Reshaping an Antibody Interface on a DHHA1 Domain-Containing Protein

The antibody covered the edge and one face of a β-sheet, along with a neighboring helix, on a DHHA1 domain-containing protein from Verrucomicrobiota. All structures and outcomes here were computed, and none was tested experimentally.

Target sequence: MVAVFFEELPDGKVRVSMRSKNEKVNVCAICEKFGGGGHVLAAGARVRGTLAEVEKKVLEEVRDIVGRNS

Starting antibody Fv: VH: QVQLVQSGAEVKKPGSSVKVSCKASGGSSSNYAISWVRQAPGQGLEWMGGIIVKFGTANYAQKFQGRVTITADESTSTAYMELSSLRSEDTAVYYCARESKSVKVGDDLTLYIPTIWGQGTTVTVSS VL: QSALTQPASVSASPGQSITISCTGTSSDVDIDLGVSWYQQHPGKAPKLLIFDFDFRASGVSHRFSGSKSGNTASLTISGLQAEDEADYYCASFDSNRNPVFGTGTKVTVL

Here is the predicted structure of the unmutated complex.
């Protein structure tokens, strides 16, 4: 299970915050694809785009990775 | 940067209605949710209801069901809250707040968290 | 009628730490869905500090931290400063996933 939070920033970016309860789902690796980082179970990124664009791109990546790991 | 600008203060008589506007400006617009939260003098925050702007679907707190109507105009990026049959206890500051998504992947659960708040609109109900 | 209970007030001297509790007191609220914390200075709109128990919002001082244990979420303010004097609200969700705010805590810096 991965929780993702989207916070709209003043500079036209969206702050993405992720938490995983499953050590096999490395949220740091996910956030690195978007120029971010952190720890295996807690990570973030600041992603350029509208809230809707960033939500779509990030959730596609998270769902893909969650679906590949059991 | 996104700002929420609300309409100005209102003085109303009991039994009348008030309609408060909340316009998003200064940033990218997208599909989002708006909450309405009020605060009576010296009291806490009270969620009244909200709307997902793209779909026009409103939800209301049970306490306000039947008296509150929440709408949105996507073309002007403006949400509205109308409260009818006003009473003196409706005297409060009324806030709109843009909600951010908290998504629990794997549980198909999306929660909306009030994040960016308007400046508030004071509504005074007096005879 | 509030399903989230906070202490009415907390006070401490500058430099000390305080903790504000937020307890689910009704079956109508499920704090496991997440707890947010808001700061409100007099005459100002609330400002988001913490979401999902312990994630800080952008631009929020690391002196603010959040935690959860059982049916209670907590906000800790370390290194208390004069500008921290404000009202603080927790928020979570009811069974219909609608926001629910706590009763509020007035923090006084002595």
């Amino acid at each position: 299970m991965v929780a993702v939070f989207f916070e709209e920033l003043p500079d036209g970016k969206v702050r993405v915050s992720m938490r995983s309860k499953n050590e096999k789902v490395n949220v740091c690796a996910i956030c690195e694809k978007f120029g971010g980082g952190g720890h295996v179970l807690a990570a973030g990124a600041r992603v350029r785009g509208t809230l809707a664009e960033v939500e779509k791109k990030v959730l596609e990546e998270v769902r893909d990775i969650v679906g590949r790991n059991s | 940067q996104v700002q929420l600008v609300q309409s100005g203060a209102e003085v109303k008589k009991p039994g009348s209605s008030v309609k408060v506007s909340c316009k998003a400006s200064g940033g990218s617009s997208s599909n989002y949710a708006i909450s309405w939260v009020r605060q009576a003098p010296g009291q806490g925050l009270e969620w009244m209801g909200g709307i997902i702007v793209k779909f026009g679907t409103a939800n209301y707190a049970q306490k306000f069901q039947g008296r509150v109507t929440i709408t949105a105009d996507e073309s002007t990026s403006t949400a509205y809250m109308e409260l009818s049959s006003l009473r003196s206890e409706d005297t409060a500051v009324y806030y709109c707040a843009r909600e951010s998504k908290s998504v629990k992947v794997g549980d198909d659960l999306t929660l909306y968290i009030p994040t960016i708040w308007g400046q508030g609109t004071t509504v005074t109900v007096s005879s | 009628q509030s399903a989230l209970t906070q202490p009415a007030s907390v006070s401490a001297s500058p430099g000390q730490s305080i903790t504000i509790s937020c307890t689910g007191t009704s079956s109508d609220v499920d704090i496991d869905l997440g707890v947010s914390w808001y700061q409100q200075h007099p005459g100002k709109a609330p400002k988001l500090l913490i979401f999902d128990f312990d994630f800080r919002a952008s631009g929020v001082s690391h002196r603010f931290s959040g935690s959860k244990s059982g049916n209670t979420a907590s906000l800790t303010i370390s290194g208390l400063q004069a500008e921290d004097e404000a009202d603080y609200y927790c928020a979570s969700f009811d069974s219909n996933r609608n926001p629910v705010f706590g009763t509020g805590t007035k923090v006084t810096v002595l």

Residues are numbered sequentially along each chain. In the starting design, the first baseline, heavy-chain CDR-H3 paired with the target's edge strand through backbone hydrogen bonds to V2, V4 and F6. Light-chain CDR-L2 lay across target R15 to R19.

1. The first mutant changed heavy-chain S to L at position 102 and T to Y at position 115, and light-chain F to M at position 55. The serine and threonine had grazed target F5, while the phenylalanine covered target S17, M18 and R19. The combination was computed to be highly favorable and became the baseline. L102 packed against target F5, Y115 lay on target E7 and hydrogen-bonded to E8, and M55 kept its predecessor's contacts. Fuller coverage of the edge strand probably helped.

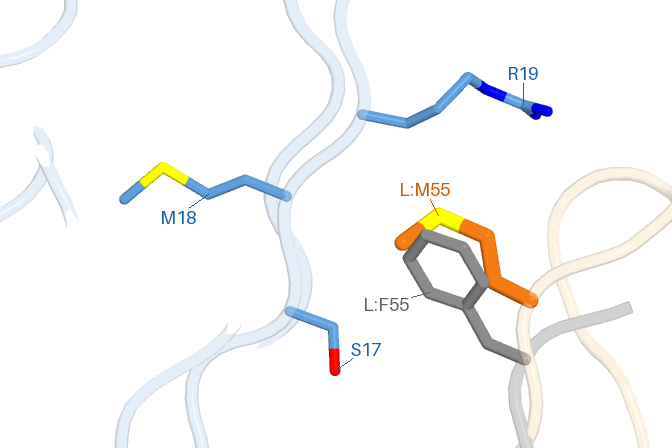
Light-chain F (gray) to M (orange) at position 55, beside target S17, M18 and R19 (blue). Only one of the repeated predictions is pictured each time, with dashes for its possible hydrogen bonds; the discussion ignores those that don't recur across predictions.

2. Heavy-chain S to A at position 29 and R to I at position 98 accompanied light-chain F to Q at position 51. The old residues had respectively brushed target L51, formed a salt bridge with E8 and packed against F5. A much weaker binder was predicted. Q51 still reached target F5, but target E8 lost its salt bridge and its hydrogen bonds from heavy-chain Y115. That loss and the more polar packing could both have cost.

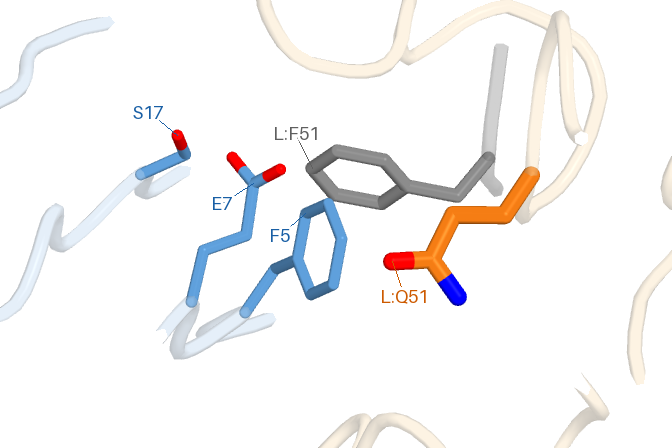
Light-chain F to Q at position 51, with target F5, E7 and S17.

3. This mutant combined heavy-chain S to L at position 29 and S to R at position 100 with light-chain F to H at position 51. S29 had been peripheral, S100 and F51 had touched target F5, and S100 had hydrogen-bonded to the target F6 backbone. The changes were computed to be very unfavorable. No reliable binding arrangement emerged, perhaps because arginine could not fit where serine had.

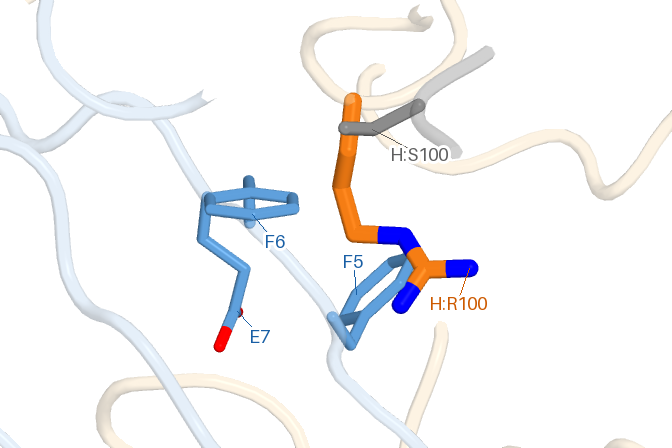
Heavy-chain S to R at position 100, overlaid on the baseline pose beside target F5, F6 and E7.

4. Heavy-chain L to R at position 102 and Y to H at position 115 replaced the partners of target F5, E7 and E8. This mutant was expected to bind far more weakly and could not be placed with confidence. A charged side chain plausibly suited the target's phenyl ring less well than leucine.

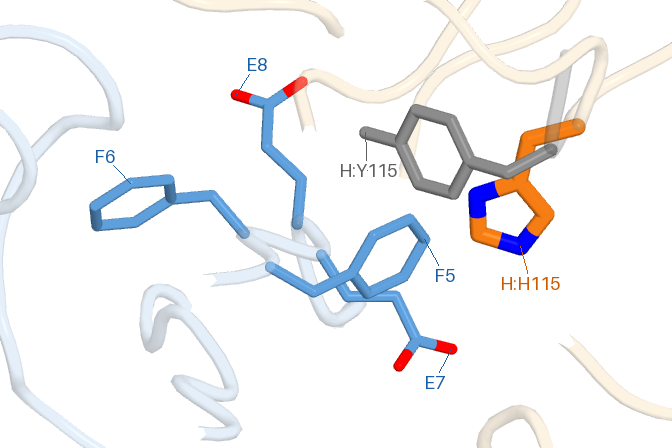
Heavy-chain Y to H at position 115, along target F5 to E8.

5. Heavy-chain S to L at position 100 was paired with light-chain D to F at position 54. The serine had bonded to the target F6 backbone, and the aspartate to target R19. The pair was computed to be unfavorable. Both replacements only skimmed the target, and heavy-chain I113 left target F5. Two polar interactions had apparently been surrendered for little packing.

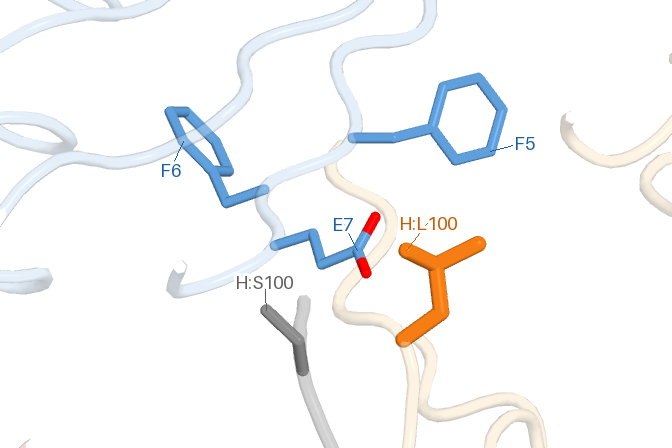
Heavy-chain S to L at position 100, near target F5, F6 and E7.

6. Heavy-chain L to R at position 102 and V to M at position 105 joined light-chain D to A at position 52. L102 had touched target F5, V105 had nestled against target V62, R63 and V66, and D52 had paired with target R19. Predicted binding fell sharply, leaving no dependable model of the complex. Both mutants containing R102 had fared poorly, though crowding at the helix or the missing carboxylate might also have mattered.

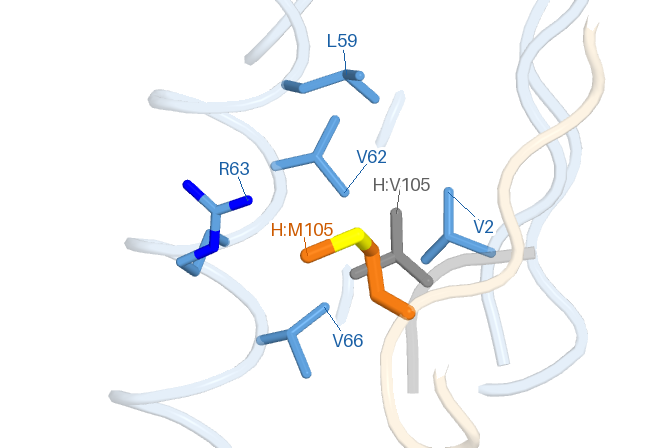
Heavy-chain V to M at position 105, among target V2, L59, V62, R63 and V66.

7. Heavy-chain R to Q at position 98 and K to P at position 101 replaced residues salt-bridged to target E8 and E55, respectively. The mutant was expected to be a stronger binder and became the baseline. Q98 hydrogen-bonded to target E8, while P101 packed against target F6 and restored a backbone bond to it that mutant 1 had lost. Proline restricts backbone motion and may have held the loop in its pairing shape.

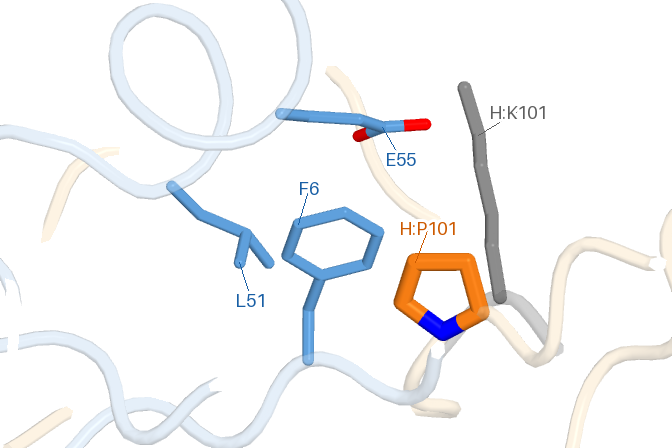
Heavy-chain K to P at position 101, with target F6, L51 and E55.

8. The heavy-chain changes were Y to S at position 32, Q to R at position 98 and K to Y at position 104. Y32 had bonded to the target backbone at L51 and A52, Q98 had bonded to target E8, and K104 had grazed target V2 and A3. The computed effect was roughly neutral, and the baseline stayed. R98 regained its salt bridge and Y104 rested on target A3, but S32 lost contact, so gains and losses may have cancelled.

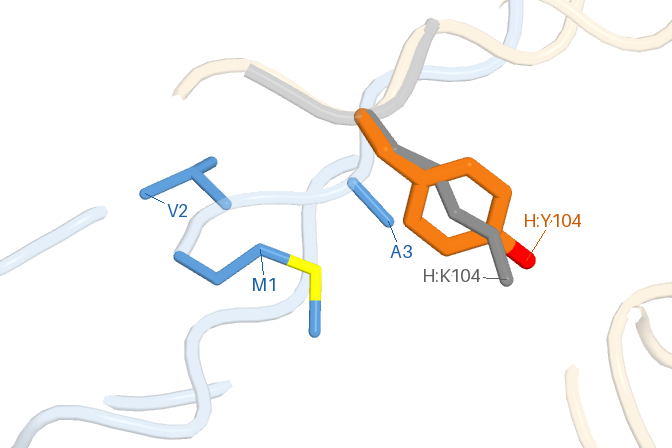
Heavy-chain K to Y at position 104, beside target M1, V2 and A3.

9. Heavy-chain V to L at position 105 and Y to D at position 115 came with light-chain M to F at position 55. The old residues had met the target's helix, E7 and R19, respectively. The set was computed to be strongly unfavorable. L105 and F55 still packed against the target, but D115 sat close to target E7, and heavy-chain S100 lost its hydrogen bond. Repulsion between the carboxylates was a likely cause.

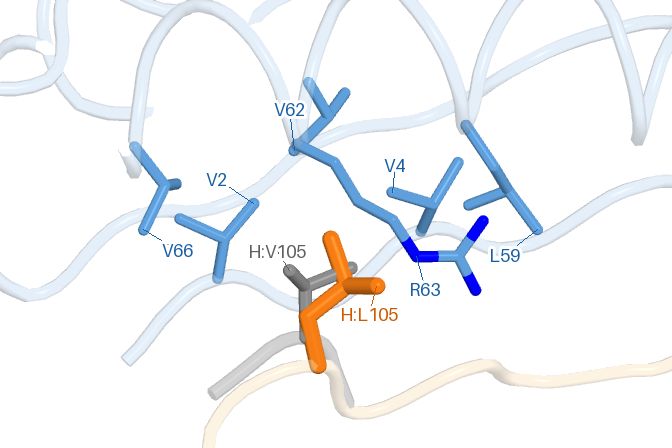
Heavy-chain V to L at position 105, among target V2, L59, V62, R63 and V66.

10. Heavy-chain L to Y at position 102 and Y to H at position 115 altered the residues lying on target F5 and E7. A weaker binder was expected. Y102 spread over target A3 to F5, while H115 touched target E7 without hydrogen-bonding. Light-chain L48 also left target F5, suggesting that the larger ring disturbed its neighbors.

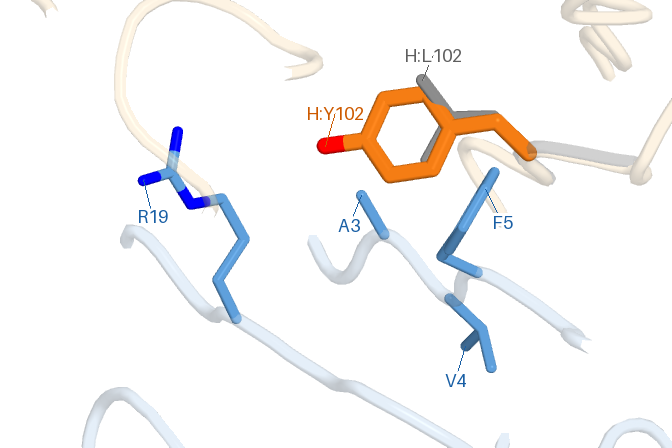
Heavy-chain L to Y at position 102, with target A3, V4, F5 and R19.

11. This mutant carried heavy-chain S to H at position 100 and K to W at position 104, plus light-chain F to N at position 51. S100 and F51 had packed against target F5, whereas K104 had scarcely touched the strand. Binding was predicted to be far weaker, and the pose was uncertain. As in mutant 3, crowding at position 100 and polarity at position 51 were plausible causes.

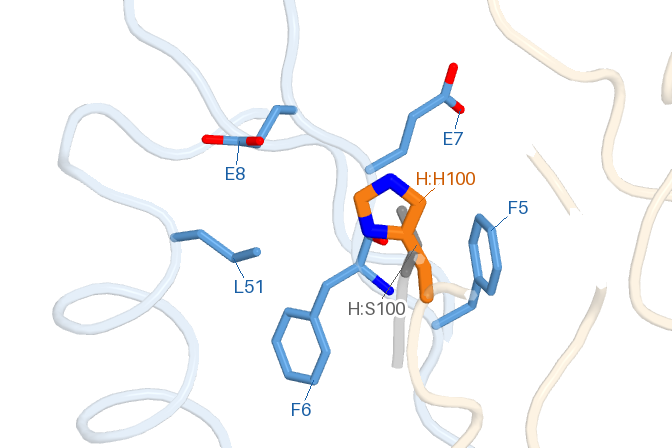
Heavy-chain S to H at position 100, near target F5 to E8 and L51.

12. Heavy-chain S to R at position 28 and light-chain F to Y at position 51 replaced a slight contact with target E8 and a packing contact with F5. Expected binding hardly moved, and neither was kept. R28 formed a salt bridge with target E8, perhaps too exposed to add much. Y51 stayed against target F5, suggesting that a similar aromatic ring was tolerated.

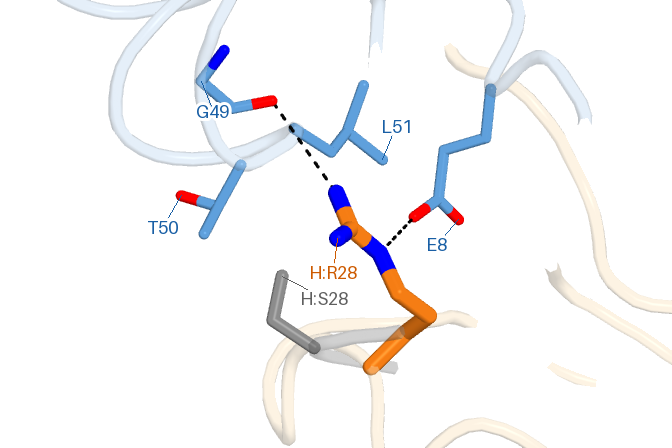
Heavy-chain S to R at position 28, with target E8, G49, T50 and L51.

13. Heavy-chain N to S at position 31 and L to V at position 102 shortened residues that had brushed target A52 and covered F5. The result was computed to be unfavorable. S31 made no lasting contact, and V102 still touched target F5. Valine may have covered the ring less fully, but the contacts gave no clear explanation.

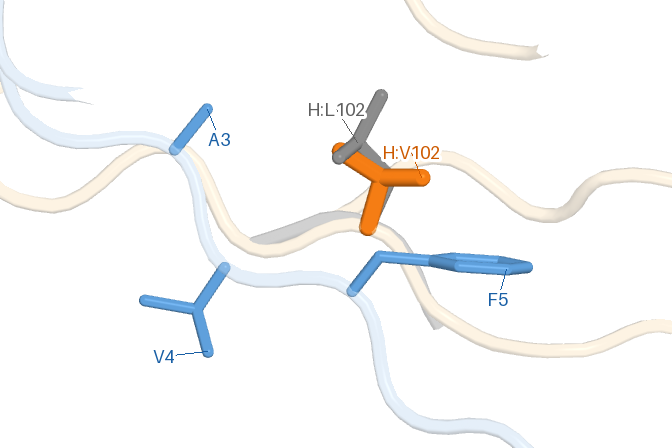
Heavy-chain L to V at position 102, beside target A3, V4 and F5.

14. Heavy-chain G to R at position 27 accompanied light-chain D to E at position 54. The glycine had grazed target E8, and the aspartate had paired with target R19. With predicted binding about the same, the baseline remained. R27 hardly engaged the target and E54 kept the salt bridge, so either acid seemed adequate there.

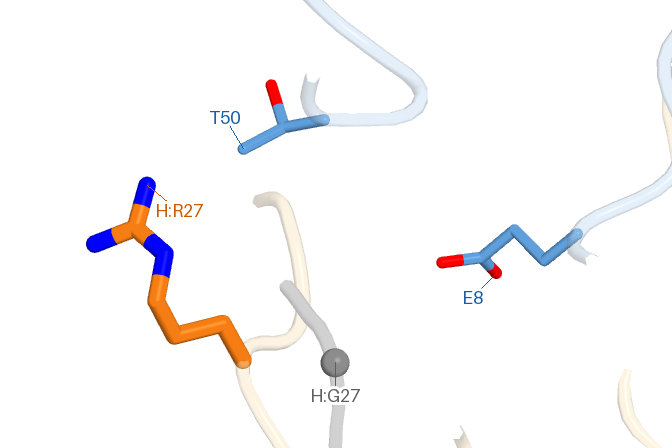
Heavy-chain G to R at position 27, near target E8 and T50.

15. Heavy-chain S to H at position 28 and P to W at position 101 replaced a marginal neighbor of target E8 and the residue paired with target F6. The mutant was expected to be a much weaker binder. Its position on the target was unresolved, but exchanging proline's rigidity for tryptophan's bulk could have disrupted strand pairing.

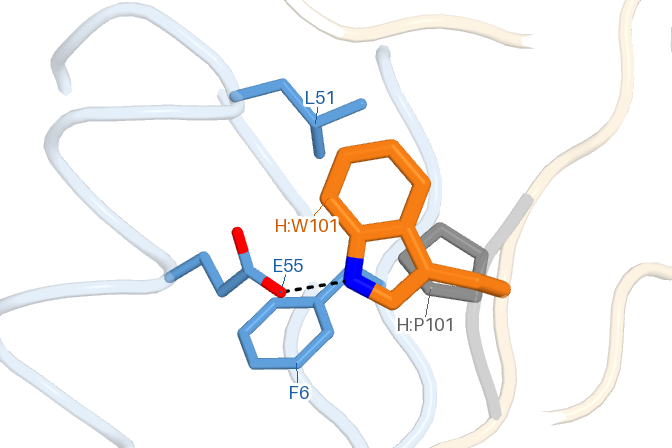
Heavy-chain P to W at position 101, with target F6, L51 and E55.

16. Heavy-chain P to K at position 101 and L to Y at position 102 changed the residues resting on target F6 and F5. Together they were computed to be very unfavorable. K101 kept the backbone bond and regained the salt bridge to target E55, while Y102 covered target V4 and F5. Because mutant 10 also carried Y102 and suffered less, losing proline probably contributed.

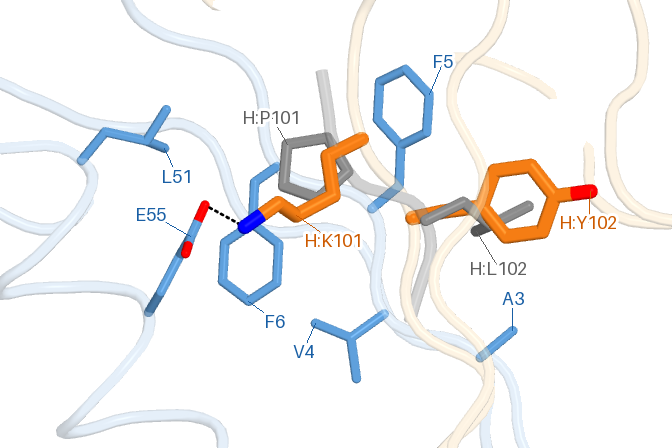
Heavy-chain P to K at position 101 and L to Y at position 102, with target A3 to F6, L51 and E55.

17. Heavy-chain Q to R at position 98 was combined with E to L at position 99. Q98 had hydrogen-bonded to target E8, while E99 had no persistent target contact. A stronger binder was predicted, and both changes were kept. R98 packed against target E8 and restored the salt bridge, while L99 stayed clear of the target. Since mutant 8 had included R98 without net gain, leucine may have helped indirectly by stabilizing the loop or removing a negative charge, though neither change was tested alone.

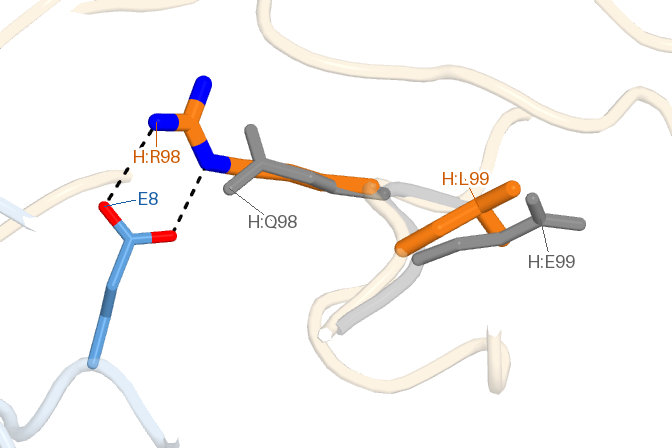
Heavy-chain Q to R at position 98 and E to L at position 99, with target E8.

Mutant 17 was the best design overall and was expected to bind far more strongly than the start. It differed from the start at heavy-chain L99, P101, L102 and Y115 and light-chain M55.

Final sequence: VH: QVQLVQSGAEVKKPGSSVKVSCKASGGSSSNYAISWVRQAPGQGLEWMGGIIVKFGTANYAQKFQGRVTITADESTSTAYMELSSLRSEDTAVYYCARLSPLVKVGDDLTLYIPYIWGQGTTVTVSS VL: QSALTQPASVSASPGQSITISCTGTSSDVDIDLGVSWYQQHPGKAPKLLIFDFDMRASGVSHRFSGSKSGNTASLTISGLQAEDEADYYCASFDSNRNPVFGTGTKVTVL

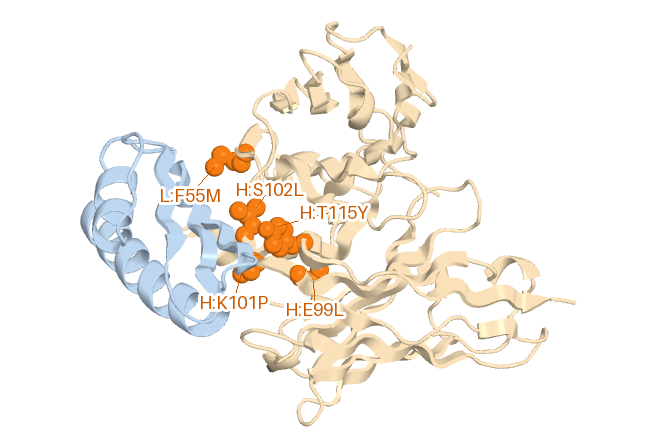
The final complex, with the target pale blue, the antibody pale orange and the changed side chains as orange spheres.

The predictions favored a heavy-chain loop paired with the target's edge strand through P101, V103 and V105, with the valines packed against the helix. They favored surrounding target F5 with a small hydrogen-bonding serine at heavy-chain position 100, leucine at heavy-chain position 102, and phenylalanine or tyrosine at light-chain position 51. Around this core, the preferred designs met target E8 with arginine or glutamine at heavy-chain position 98, target E7 with heavy-chain Y115, and target R19 with acids at light-chain positions 52 and 54.

Because changes always came in groups, individual preferences remained inferences. The disfavored mutants pointed to avoiding bulk at heavy-chain positions 100 and 101, arginine at 102, an acid at 115, and smaller polar residues at light-chain position 51.